Mutating a minibinder against a phage tail protein

The target is a phage tail protein from the Citrobacter freundii complex.

Target sequence: MAGPSTINSNLFKGALLQYYYERRADSEIGGKQFKLAKAAFGTSSLVTQNATSGGGWRISDIPPDFKLGNLNNKFATVNLTLSTTGSTINVTANLTDQDLADSSPHDFNTLVLLDSDDQACAVLCCQQDTLFKGKSFTAYMTIEQKVI

Starting binder: SKELSDEEIIEYALKKFKEMAKENEGEDLDVKVDFEKRELSVNGVKYKLPEDGKVYPLSKNTRIQEYGLQVKYKDKDGKEVSAALFVITEYEYN

Every structure and outcome here is a computed prediction, and none rests on a binding measurement.

What does E23K/L49Q do? The binder's E23, in helix 1, has no steady target contact, and its loop residue L49 grazes target N10.

Result: The mutant ranks worse than the start. It cannot be placed confidently on the target, so no contacts are available to explain why.

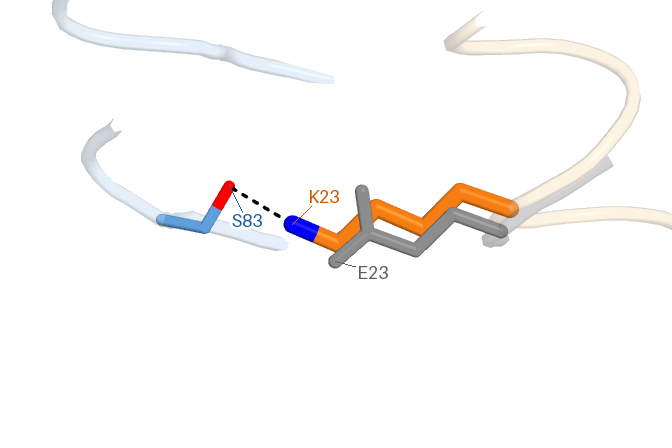
E23K near target S83, with the old side chain in gray, the new one in orange and target residues in blue. Only one of the repeated predictions is pictured each time, with dashes for its possible hydrogen bonds; the description keeps to bonds found in a majority of the models.

How does Q70P/A84P fare? Binder Q70, in strand 5, rests on target C126. Binder A84, in strand 6, touches target F137 and makes backbone hydrogen bonds with T138 and Y140.

Result: It underperforms in silico, and its binding mode is uncertain. Proline lacks the amide hydrogen used in strand pairing, which may matter at position 84, though either mutation could be responsible.

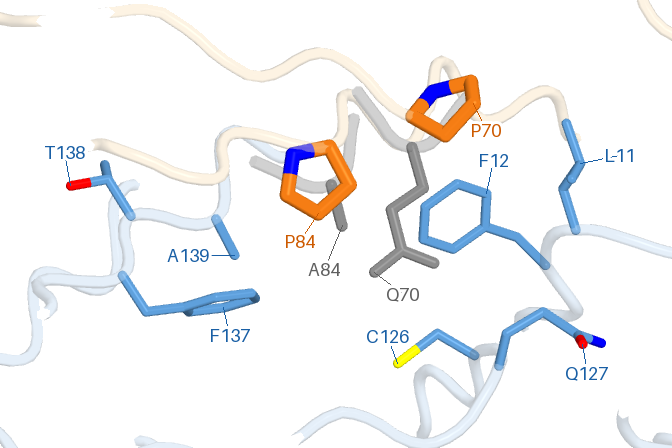
Q70P/A84P with target F12, C126, F137 and T138.

What follows from Y47Q? Binder Y47, in strand 3, lies against target I7.

Result: Predicted affinity is much higher, and Y47Q is carried forward. Q47 has no steady target contact, but the binder's terminal N94 gains a backbone hydrogen bond with target I148. Giving up the I7 contact may let the binder settle differently, although the local contacts do not explain the gain.

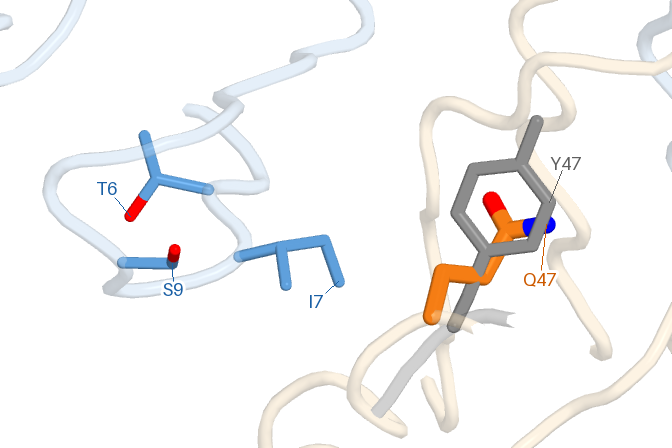
Y47Q with target T6, I7 and S9.

What happens with L69I/T89G? Binder L69, in strand 5, brushes target F12, and binder T89, in strand 6, leans on target K146.

Result: The mutant ranks far worse than the best design so far. I69 still brushes F12, while G89 leaves K146 and only grazes target E144. Binder I88 and Y91 gain contacts, but E90 comes off target Q145. Glycine may make the pairing strand too flexible, though its effect is not isolated.

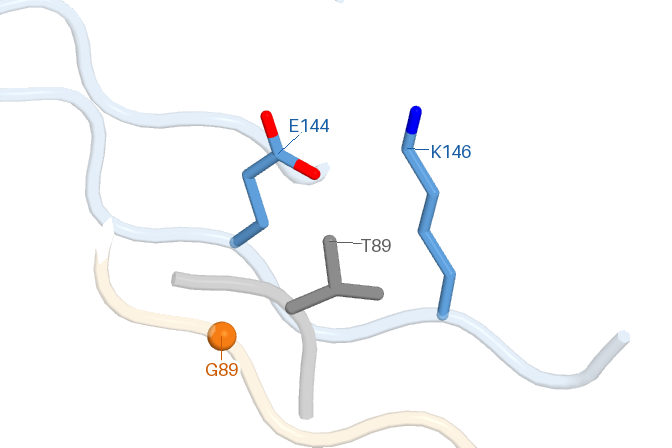
T89G with target E144 and K146.

How does Y56N/E90D compare? Binder Y56, in strand 4, has no steady target contact. Binder E90, in strand 6, forms a salt bridge with target R24, touches Q145 and pairs with the backbone of E144 and K146.

Result: The predicted effect is strongly negative. N56 stays out of contact, and D90 keeps the salt bridge and pairing but loses Q145. Binder residues 92 to 94 lose their hold on target I148. The shorter acid may shift the strand, or losing Y56 may disturb the fold.

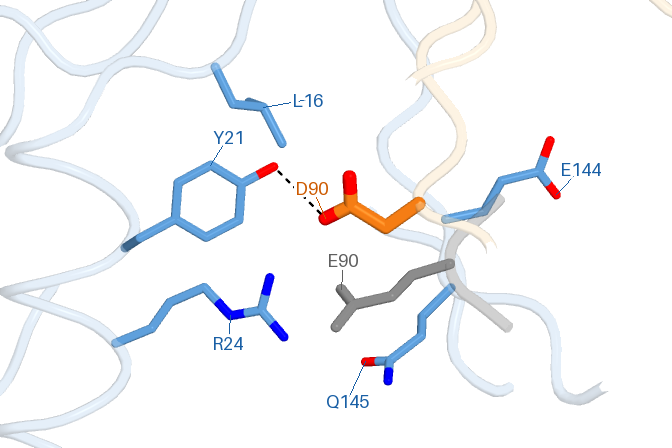
E90D with target R24, E144 and Q145.

What does A84E do? In the best design so far, this strand 6 alanine sits against target F12 and F137 while pairing with T138 and Y140.

Result: It underperforms badly in silico, yielding no reliable complex. The likely cost is forcing a larger, charged group against nonpolar rings.

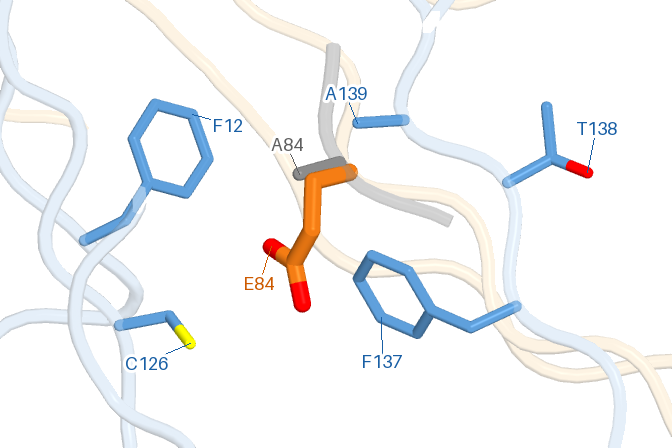
A84E with target F12, C126 and F137.

What about Y93D? Binder Y93, at the end of strand 6, rests against target I148.

Result: Predicted affinity is much lower. D93 makes no lasting contact, and binder N94 loses its backbone bond to I148. A short, charged side chain is probably a poor partner for isoleucine.

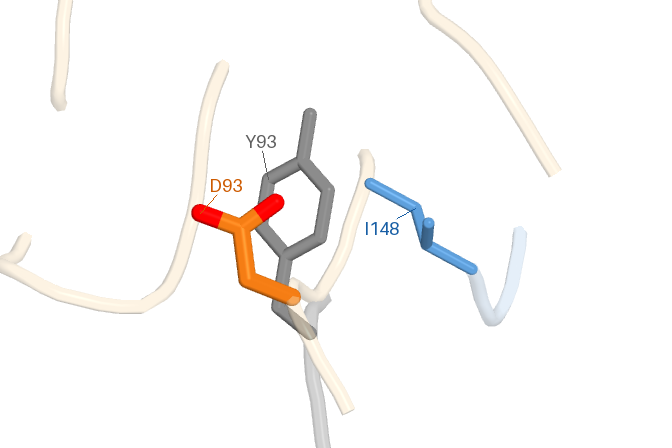
Y93D with target I148.

How does Y12H/K79R fare? Binder Y12, in helix 1, hydrogen-bonds to target E144. Binder K79, in strand 6, touches target G134 and hydrogen-bonds to S136.

Result: This pair ranks worse. H12 keeps the E144 bond, and R79 trades the lysine's contacts for a salt bridge with target D97. Binder T89 picks up target E144, while binder K16 leaves target T142. The new bridge apparently fails to offset the other changes.

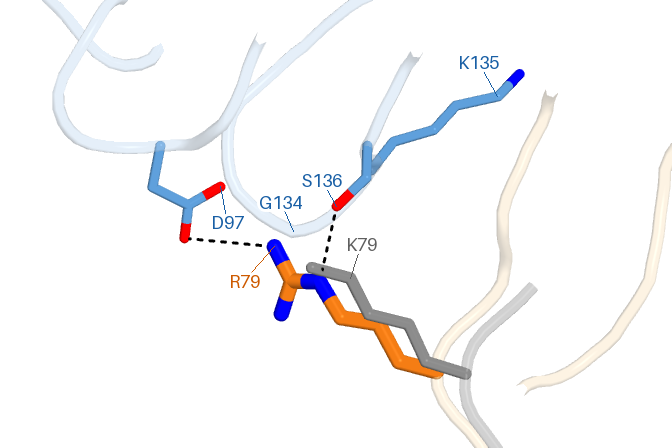
K79R with target D97, G134, K135 and S136.

What comes of E3A/L69I? The binder's loop residue E3 grazes target I148, and its L69 lightly touches target F12.

Result: The predicted effect is negative. A3 has no steady contact, and I69 keeps the light touch. These small changes do not explain the result. Both mutants containing L69I rank worse, but neither isolates it.

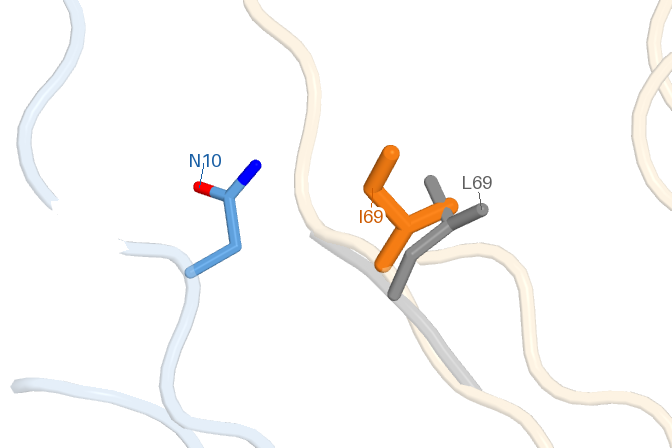
L69I with target N10.

What does A84Q/E90Y do? In strand 6, binder A84 meets target F12 and F137, and binder E90 forms the salt bridge with target R24.

Result: The mutant underperforms in silico. Backbone pairing survives at both positions, but Q84 loses F12 and Y90 loses the bridge. Binder S82 also leaves F137, while binder P50 gains target L11. Poorer fit at 84, the missing charge at 90, or both could account for this.

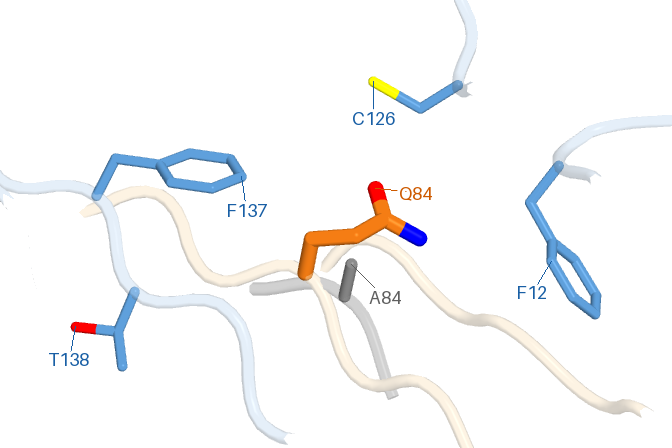
A84Q with target F12, C126, F137 and T138.

How does Y93W compare? It enlarges the binder ring that lies on target I148.

Result: It ranks far worse. W93 still contacts I148, but the backbone bond from binder N94 is gone. This suggests that seating the strand's end takes a particular shape as well as a nonpolar surface.

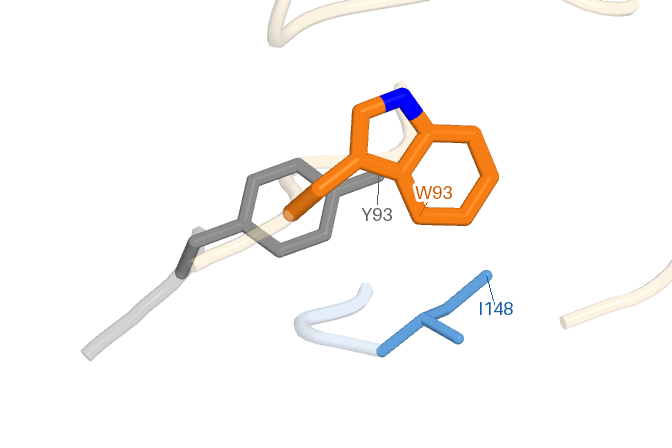
Y93W with target I148.

What happens with L69K? The binder's strand 5 leucine makes only glancing contact with target F12.

Result: The predicted effect is strongly negative, and the binder has no dependable placement. Leucine may support the binder's own core or a nonpolar edge of the interface, where a charge would be costly.

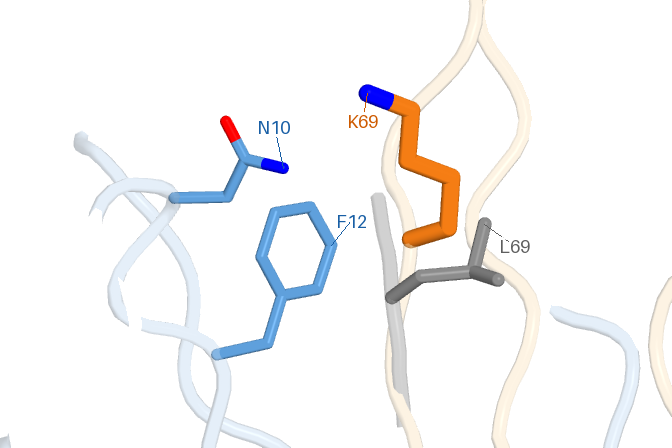
L69K with target N10 and F12.

What follows from E25Q/F86L? Binder E25, in helix 1, hydrogen-bonds to target N94. Binder F86, in strand 6, nestles among target F12, G14, A15, L124 and M141 and pairs with Y140 and T142.

Result: The mutant outperforms the best design so far by a wide margin in silico, and both mutations are carried forward. Q25 keeps its hydrogen bond, and L86 keeps everything except A15. Binder N24 now presses against target T92, and binder Q70 hydrogen-bonds to the backbone of target Q127. Leucine may fit the nonpolar pocket more easily, or removing the charge at 25 may help; the two effects cannot be separated.

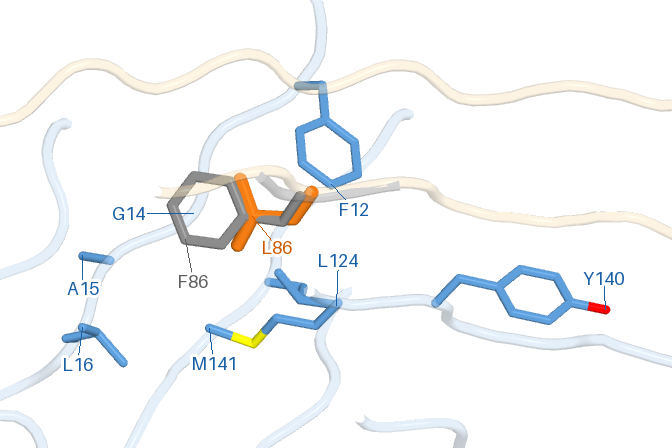
F86L with target F12, G14, A15, L124 and M141.

What about E92I? Binder E92, in strand 6, touches target V147 and pairs with the backbone of K146 and I148.

Result: Predicted affinity is essentially unchanged, and E92 stays. I92 keeps the pairing and touches target Q145 instead of V147. Binder L85 replaces A83 against target Y140, and binder Q25 loses its bond to target N94. The acid at 92 seems dispensable.

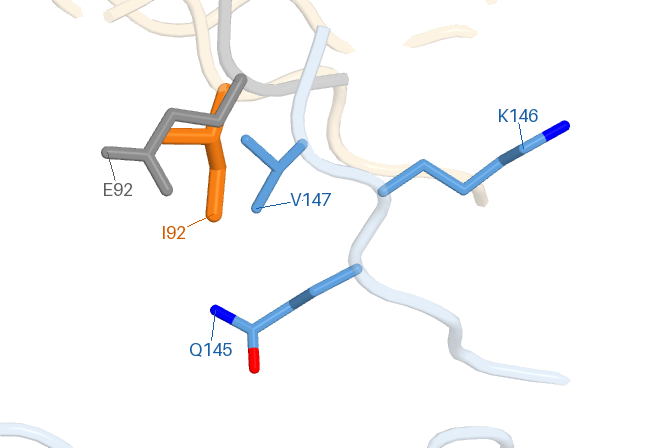
E92I with target Q145, K146 and V147.

How does E66L/Y93V fare? Binder E66, in strand 5, skims target G14, and binder Y93 lies on target I148.

Result: Predicted affinity is far lower. L66 sits more firmly on G14, but V93 scarcely reaches I148. Binder I88 gains target I143, while binder A83, E90 and E92 lose packing. Given the other mutants at 93, losing tyrosine is the likelier cause, though E66L may contribute.

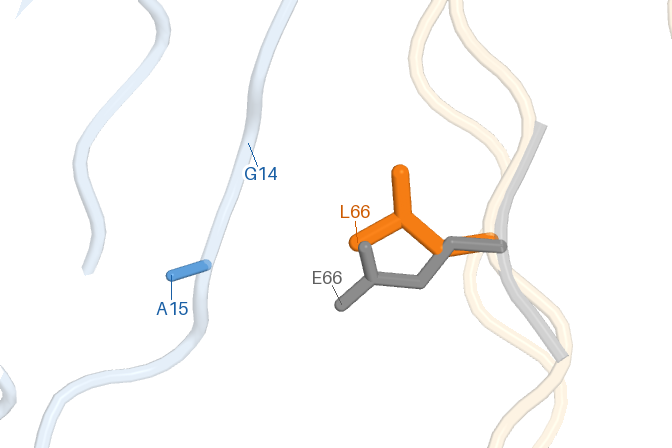
E66L with target G14 and A15.

What does E92K do? It reverses the charge of the binder residue that touches target V147 and pairs with K146 and I148.

Result: The mutant ranks worse. K92 keeps those contacts but lies near target R24. Since uncharged isoleucine is tolerated here, repulsion between positive charges is the probable reason.

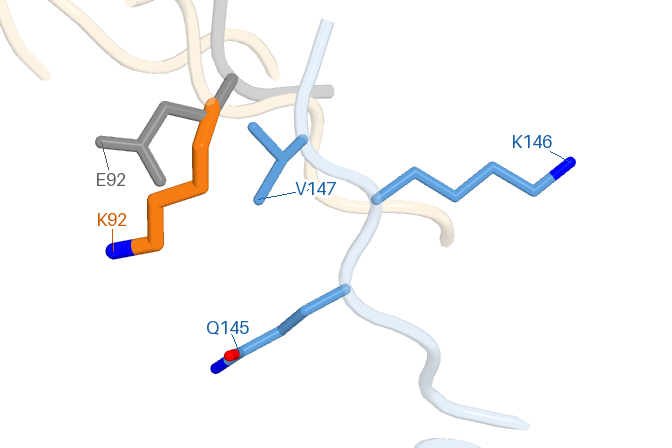
E92K with target Q145, K146 and V147.

What comes of E80M? Binder E80, early in strand 6, lightly touches target G134, K135 and S136.

Result: It underperforms in silico. M80 has no steady contact, and binder S82 loses its hydrogen bond to target D129, although binder L85 gains target Y140. An acid may suit the surroundings of K135 better than a nonpolar chain does.

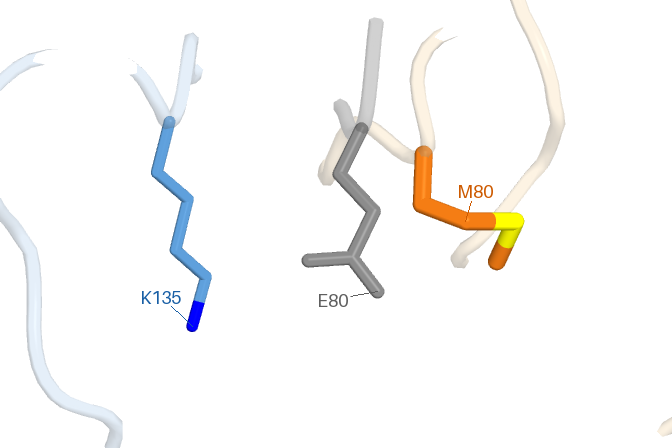
E80M with target K135.

The best design overall is E25Q/Y47Q/F86L, which ranks far better than the start and has a confidently predicted interface.

Final binder: SKELSDEEIIEYALKKFKEMAKENQGEDLDVKVDFEKRELSVNGVKQKLPEDGKVYPLSKNTRIQEYGLQVKYKDKDGKEVSAALLVITEYEYN

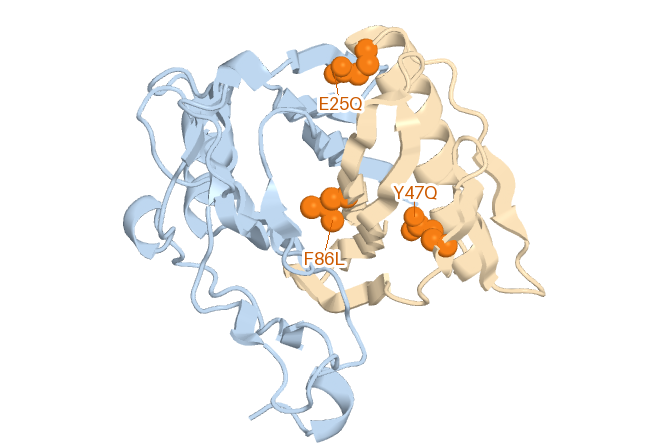
The whole final complex, with the target in pale blue, the binder in pale orange and the E25Q/Y47Q/F86L side chains as orange spheres.

The predictions favor a binder whose strand 6 pairs, backbone to backbone, with target S136 through I148. Along that strand they favor a small alanine at 84 against target F12 and F137, a nonpolar residue at 86 beside target L124 and M141, glutamate at 90 facing target R24, and tyrosine at 93 on target I148. Leucine at 86 is favored together with glutamine at 25, and the evidence at 90 also comes only from paired mutations. Binder helix 1 adds contacts with target N90, T92, N94 and Y140. Glutamine is preferred to tyrosine at binder position 47 and glutamate to methionine at 80, while 92 accepts glutamate or isoleucine.

The predictions disfavor lysine at binder positions 69 and 92, glutamate at 84, and each replacement tried for Y93. With less certainty, they also argue against proline or glycine in the pairing strand.